Biochemist: A phenylalanine sits between a threonine and an aspartate on one strand of this site. It belongs to our target, a secretion system C-terminal sorting domain-containing protein from a Cytophagales bacterium.

The target sequence is METTAQPPASQISGIEVTNTIESGLRIFPNPAKSLLTINMNIPSISQARISLHDMLGNELELFSENTTGSFDKTFDINSLRSGIYFVRINYNSGKNTIVKKIIVQ

The starting nanobody is QVQLVESGGGSVQAGGSLRLSCAASGSTSRVNAFGWFRQAPGKEREGVAALWTGTGNTYYANSVKGRFTVSLDNAKNTVYLQMNSLKPEDTALYYCAARYSLYYDLFDLSQYKYWGQGTQVTVSA

This is the structural model for those sequences.
Amino acid sequence: METTAQPPASQISGIEVTNTIESGLRIFPNPAKSLLTINMNIPSISQARISLHDMLGNELELFSENTTGSFDKTFDINSLRSGIYFVRINYNSGKNTIVKKIIVQ
Amino acid sequence: QVQLVESGGGSVQAGGSLRLSCAASGSTSRVNAFGWFRQAPGKEREGVAALWTGTGNTYYANSVKGRFTVSLDNAKNTVYLQMNSLKPEDTALYYCAARYSLYYDLFDLSQYKYWGQGTQVTVSA
């Protein structure tokens, strides 16, 4: 894949596993307005759950499916008010979690 | 859990109109999109019309643009599909579906967790 890019960061799980998804994870644009793209590679088939959390703790689901391999998906965030949000990516049957901060304008 | 019950299907002559209803119940506050899908005999299920609950923005398959209108009555938790200028090729079993996902493609079937049982629409020449 072209790439675009390439290639071209949170509260990481305390489990002693190197988190290879995070090193390849791209979330853009940041700040975001209408659309948010998440690009990563999921190393083995797992239930991947991706959610947005606002500063008040309210949760919105972005994605929830069994999936593996190249992940490149764009989400419609027009309903979100401006502010700070946290993207939470939970995978490997809930054993691994990545959290990244984004700004919505 | 979300339960969806469609109604309003039936038989109509070409050029006629029907209005489908989809009553949603259960944990509907987390639903971010509703979609109408249809399946004709021997064909794959396809998206017809959908809306985002947060913005009210609507989307249509090219084959129905200008003829069908999807809408949501929040007070009744009911989604409607107004079908005008019906054609024989609109004959299909019509399903209402609901999803939590914000994935931008509203016609991706895999994103819809909850489905109604379907209501038949038959359009005669």
């Amino acid at each position: 894949m072209e790439t675009t890019a390439q290639p071209p960061a949170s509260q990481i799980s305390g489990i002693e596993v190197t988190n290879t998804i995070e090193s390849g994870l791209r979330i853009f644009p940041n700040p975001a307005k209408s659309l948010l793209t998440i690009n990563m590679n999921i190393p083995s088939i797992s239930q991947a759950r991706i959610s947005l959390h606002d500063m008040l703790g309210n949760e919105l689901e972005l994605f929830s499916e069994n999936t593996t391999g190249s992940f490149d998906k764009t989400f419609d965030i027009n309903s979100l008010r401006s502010g700070i949000y946290f993207v939470r990516i939970n995978y490997n049957s809930g054993k691994n979690t990545i959290v990244k901060k984004i700004i919505v304008q | 859990q979300v339960q969806l019950v469609e109604s309003g299907g039936g038989s109509v002559q070409a050029g006629g109109s029907l209005r489908l209803s989809c009553a949603a119940s259960g944990s509907t506050s987390r639903v971010n999109a509703f979609g109408w899908f249809r399946q004709a005999p021997g064909k794959e299920r396809e998206g017809v019309a959908a809306l985002w609950t947060g913005t009210g923005n609507t989307y249509y398959a090219n084959s129905v643009k200008g003829r069908f209108t999807v809408s949501l009555d929040n007070a009744k938790n009911t989604v409607y599909l107004q079908m005008n200028s019906l054609k024989p090729e609109d004959t299909a079993l019509y399903y209402c579906a609901a999803r939590y996902s914000l994935y931008y493609d509203l016609f991706d079937l895999s994103q819809y967790k909850y489905w109604g049982q379907g209501t038949q629409v038959t359009v005669s020449a």

Structural biologist: That is the target's F75, numbering each chain sequentially. The nanobody's CDR3 meets the strands around L62 and F75, while CDR2 reaches D76, N78 and S79. All structures and effects here are computed predictions, not measurements.

Biochemist: Our first template is that starting design. Binder W52 rests against target D76, and binder S101 hydrogen-bonds to the backbone of target L62. Do W52V and S101N make a better binder?

Structural biologist: No, a far worse one in the prediction, with no reliable pose. Valine may offer too little surface, or asparagine may misplace the hydrogen bond.

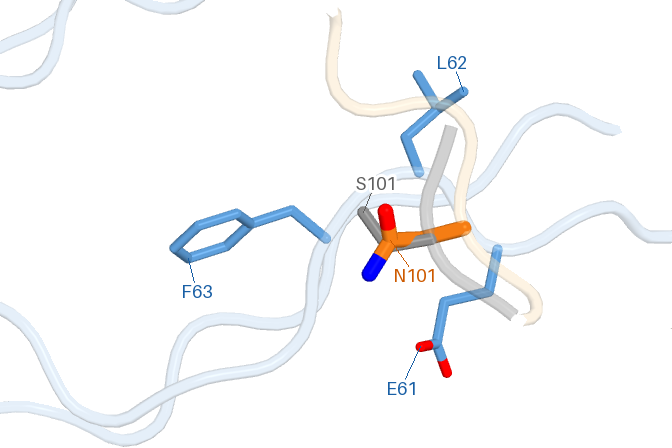
S101N near target E61, L62 and F63, with the old side chain gray, the new one orange and target residues blue. In every panel, a dashed line is a polar contact in that particular model; the description keeps to bonds found in a majority of the models.

Biochemist: Binder L102 touches target L60 and L62 and pairs its backbone with E61 and D76; binder Y103 lies against K73 and F75. Would L102T with Y103E bind weaker or stronger?

Structural biologist: Far weaker, the model predicts, and it finds no convincing arrangement. Both substitutions remove nonpolar surface, which plausibly matters here.

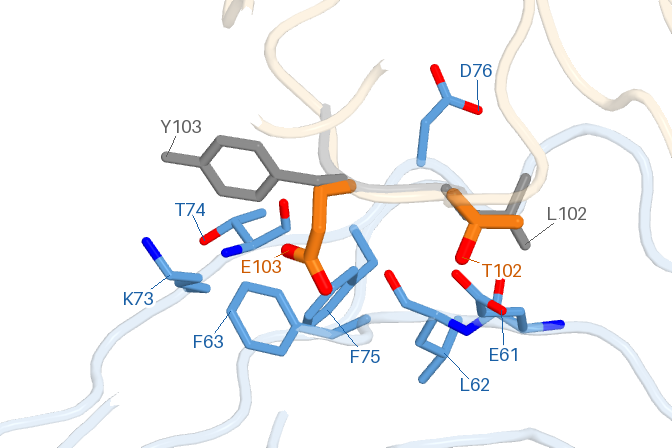
L102T and Y103E overlaid on the template's pose, near target L62, K73 and F75.

Biochemist: Binder N32 only grazes target L60. How do N32G and Y103D, replacing the ring against F75, affect the favourability of binding?

Structural biologist: It drops sharply in the prediction, leaving the pose uncertain. I suspect the aspartate, a poor partner for phenylalanine, though glycine could also loosen CDR1.

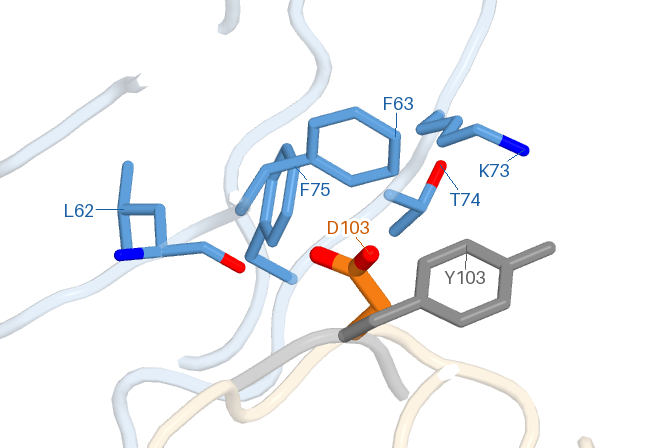
Y103D overlaid on the template's pose, near target K73 and F75.

Biochemist: S101R and L102R replace the serine and leucine that meet target L62. How does this mutant compare with the template?

Structural biologist: It is predicted to bind far worse, without a settled pose. Two long, charged neighbours may be hard to accommodate together.

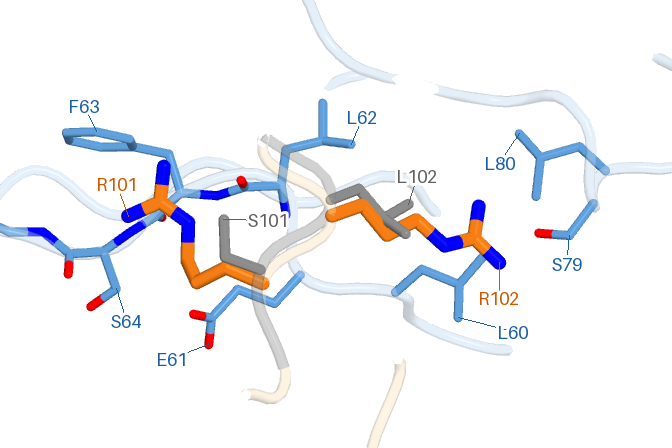
S101R and L102R overlaid on the template's pose, near target E61, L62 and S79.

Biochemist: Binder Y100 brushes target E61, next to S101's hydrogen bond. Are Y100K and S101F enhancing, neutral or detrimental?

Structural biologist: Strongly detrimental to predicted affinity, with no trustworthy complex. Lysine might suit E61, but phenylalanine adds bulk and lacks serine's hydroxyl.

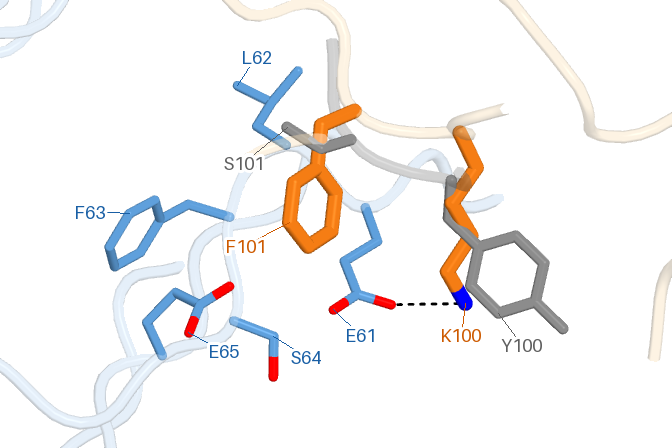
Y100K and S101F near target E61, L62 and F63.

Biochemist: Do S101T and Y103G, changing the contacts with target L62, K73 and F75, improve the binder?

Structural biologist: No, predicted binding is much worse and the placement unclear. Threonine keeps a hydroxyl, so I suspect the loss of the ring, without being able to separate them.

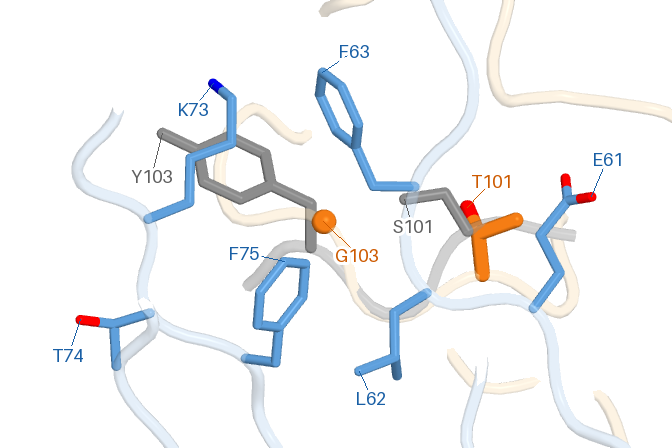
S101T and Y103G near target L62, K73 and F75.

Biochemist: S101V and L102P alter the stretch hydrogen-bonded to target E61, L62 and D76. Weaker or stronger?

Structural biologist: Much weaker, by prediction, and no dependable pose emerges. Valine has no hydroxyl and proline no backbone NH, so either could break the hydrogen-bond pattern.

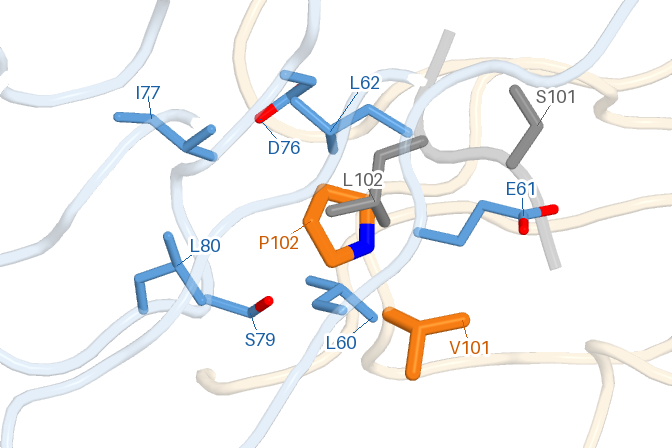
S101V and L102P near target E61, L62 and D76.

Biochemist: Binder Y104 pairs its backbone with target T74 and touches T74 and F75, while Y100 skims E61. What do Y100F and Y104T do to the favourability of binding?

Structural biologist: It rises greatly in the prediction, and this becomes the template. F100 settles against E61. T104 keeps the earlier contacts, adds a hydrogen bond to T74's backbone and reaches D76. Binder Y103 gains backbone pairing with L62, contact with F63 and a hydrogen bond to K73, although binder T55 loses S79. Threonine favours strands and may seat the loop better, but F100 could share the credit.

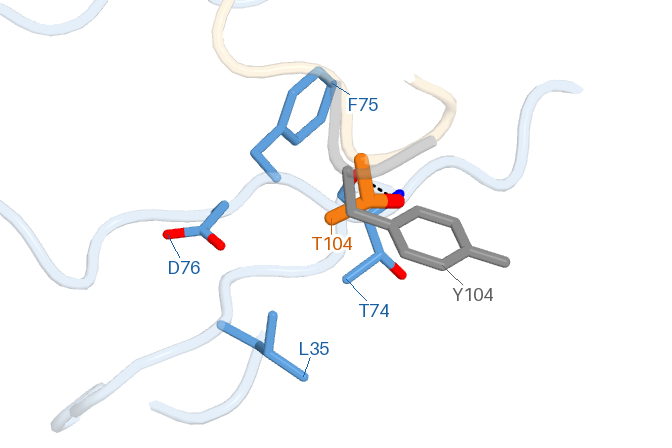
Y104T near target L35, T74, F75 and D76.

Biochemist: Binder S101 now touches target E61 as well as bonding to L62, and Y103 spans F63, K73 and F75. How do S101Y and Y103D compare with this template?

Structural biologist: Far worse in predicted binding, with no credible pose. Tyrosine may crowd the strand, while aspartate cannot cover two phenylalanines.

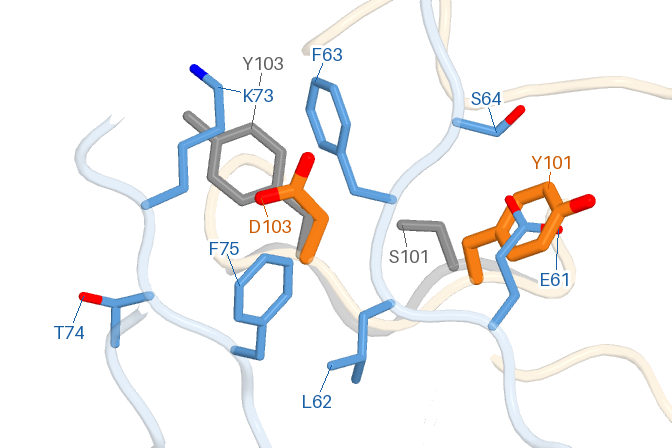
S101Y and Y103D overlaid on the template's pose, near target L62, F63 and F75.

Biochemist: Binder L102 rests on target L62, still paired with E61 and D76. How would you classify L102F with S101A, which replaces the serine bonded to L62?

Structural biologist: As heavily detrimental in the model, which cannot place the binder reliably. The missing hydroxyl or an ill-fitting ring could be responsible.

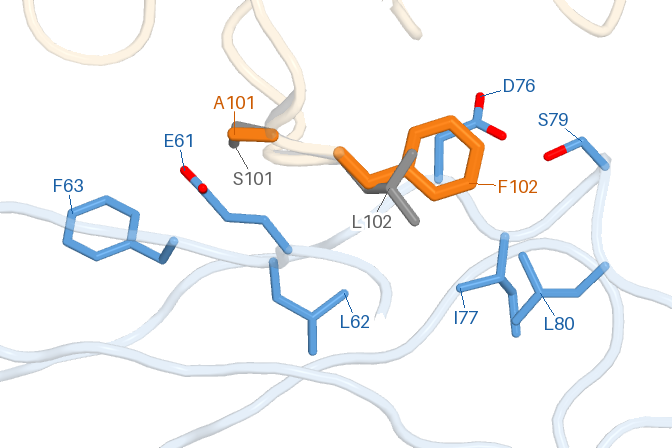
S101A and L102F overlaid on the template's pose, near target E61, L62 and D76.

Biochemist: Binder S110 touches target E65. Does S110K, with L102R replacing the leucine against L62, make a better binder?

Structural biologist: No, it is predicted to be about the same, so the template stays. R102 still touches L62, pairs its backbone with L62 and D76, and hydrogen-bonds to S79 and D76's backbone. K110 forms a salt bridge with E65, and binder Q111 trades its bond to S64 for one to E65. However, binder D108 nears E65's like charge and Y103 loses its bond to K73. Gains and losses seem to cancel. Arginine is tolerated here, so its earlier pairing may have suffered from S101R or the older template.

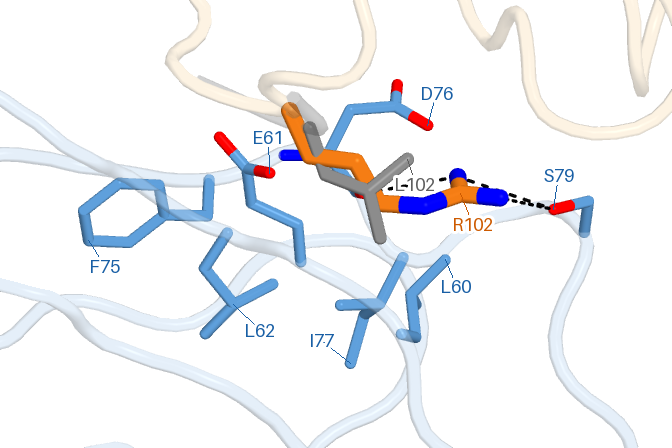
L102R near target L62, D76 and S79.

Biochemist: Binder G54 hardly reaches target S79, and binder K113 forms a salt bridge with E61. Would G54S with K113R bind weaker or stronger?

Structural biologist: Probably neither; the predictions are roughly equal, and we keep the template. S54 meets S79 more fully. R113 retains the bridge but approaches target R49, whose positive charge may offset any gain.

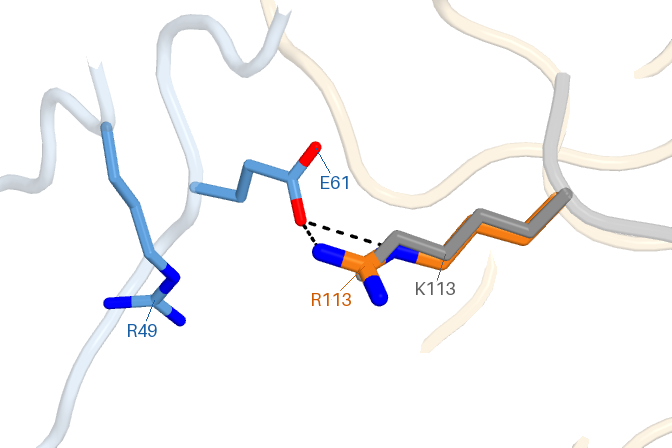
K113R near target R49 and E61.

Biochemist: Binder F100 lies against target E61, and Y103 touches F63 and F75 while hydrogen-bonding to K73. How do F100M and Y103W affect the favourability of binding?

Structural biologist: It goes up in the prediction, giving a new template. M100 only grazes E61. W103 loses the bond to K73 but keeps the backbone pairing with L62 and lies against F63, K73 and F75. The broader indole may cover that patch better, though methionine's share is unknown.

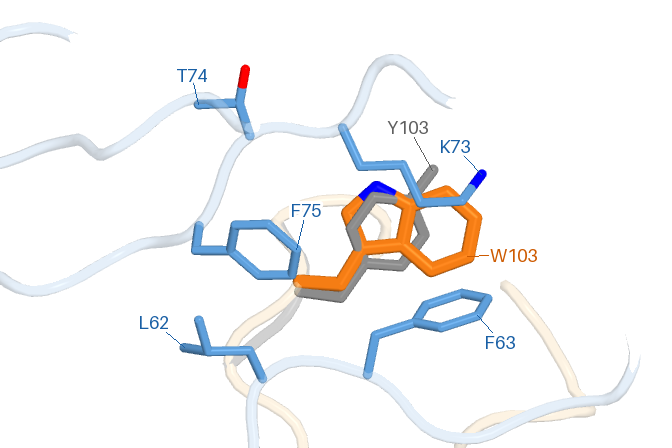
Y103W near target F63, K73 and F75.

Biochemist: M100R and W103F change that light contact with target E61 and the ring over F63 and F75. How does this mutant compare?

Structural biologist: It is predicted to bind worse, so the template stands. R100 forms no salt bridge with E61, F103 keeps the same partners, and binder S101 regains contact with E61. These contacts don't explain the decline; a smaller ring or an unpaired charge might.

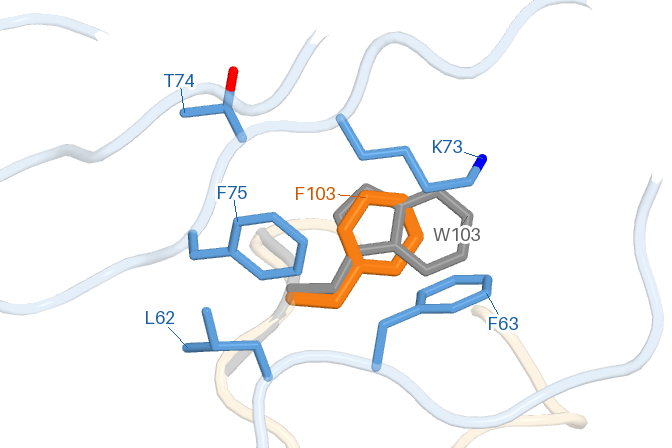
W103F near target F63, K73 and F75.

Biochemist: Binder L102 touches target L62, and T104 hydrogen-bonds to T74 while touching F75 and D76. Are L102I and T104K enhancing, neutral or detrimental?

Structural biologist: Severely detrimental, according to the prediction, with no clear pose. Lysine removes threonine's short hydroxyl, and isoleucine's branching near the backbone may fit poorly.

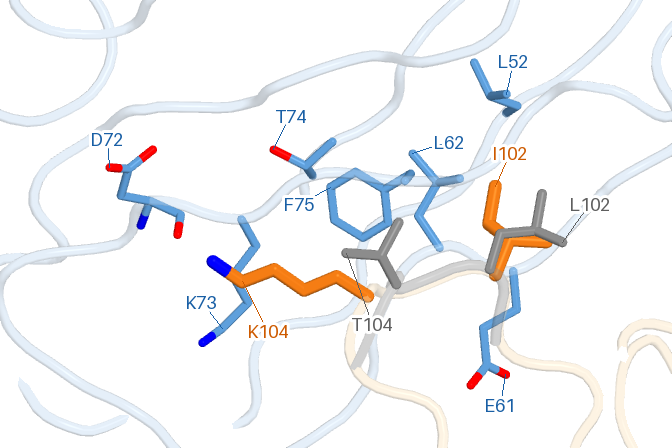
L102I and T104K overlaid on the template's pose, near target L62, K73 and T74.

Biochemist: Binder T55 rests against target N78, and L102 against L62. Do T55N and L102H make a better binder?

Structural biologist: No, a far worse one in the model, and the pose is doubtful. Histidine may lack the flexible aliphatic stretch that leucine and arginine offer L62, but T55N could contribute.

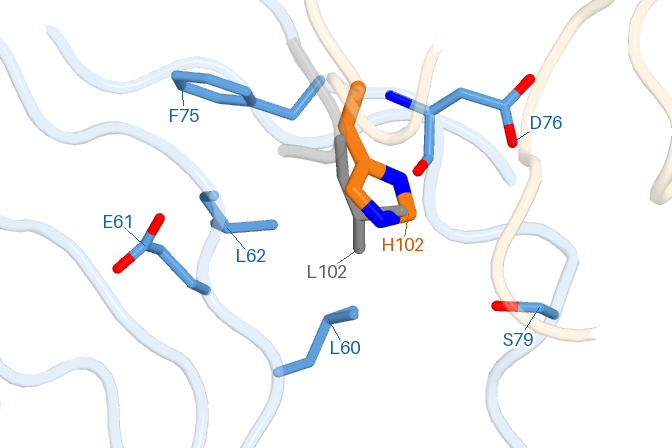
L102H near target L60, L62 and D76.

Biochemist: S101N and L102S replace the hydrogen bond donor and nonpolar side chain facing target L62. Weaker or stronger?

Structural biologist: Far weaker, the prediction says, with no stable placement identified. Asparagine may not reproduce serine's bond, and serine at 102 offers L62 little surface.

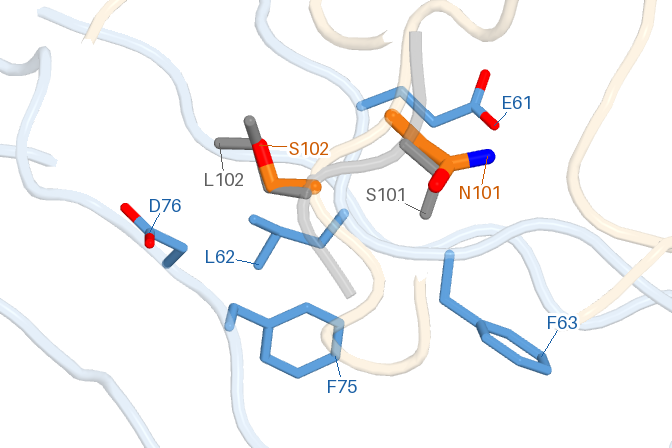
S101N and L102S overlaid on the template's pose, near target E61, L62 and D76.

Biochemist: Which design comes out best overall?

Structural biologist: The one carrying Y100M, Y103W and Y104T. It is predicted to bind far better than the starting nanobody, with a confidently modelled interface.

Its sequence is QVQLVESGGGSVQAGGSLRLSCAASGSTSRVNAFGWFRQAPGKEREGVAALWTGTGNTYYANSVKGRFTVSLDNAKNTVYLQMNSLKPEDTALYYCAARMSLWTDLFDLSQYKYWGQGTQVTVSA

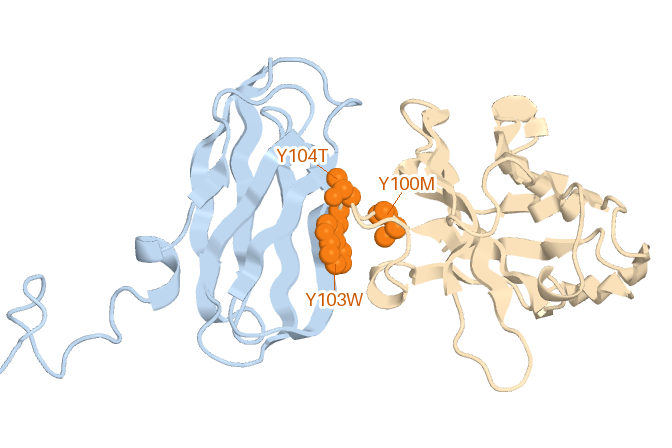
The whole final complex, with the target pale blue, the binder pale orange and side chains that differ from the start as orange spheres.

Biochemist: So what does this target want from a binder?

Structural biologist: The predictions favour CDR3 positions 101 to 104 hydrogen-bonding to the target backbone at E61, L62, T74 and D76. They favour serine at 101, leucine at 102 against L62, a large aromatic at 103 over F63 and F75, and threonine at 104. Arginine at 102 is tolerated in one combination, and methionine at 100 makes little contact. Binder W52 and T55 add support at target D76 and N78, as do S110 and Q111 around F63 to E65.

Because substitutions come in pairs, individual preferences remain inferences. Still, the predictions argue against replacing S101, putting acidic residues or glycine at 103, or putting proline, rings or small polar residues at 102. Extra positive charge near the target's glutamates brings no predicted gain in these mutants.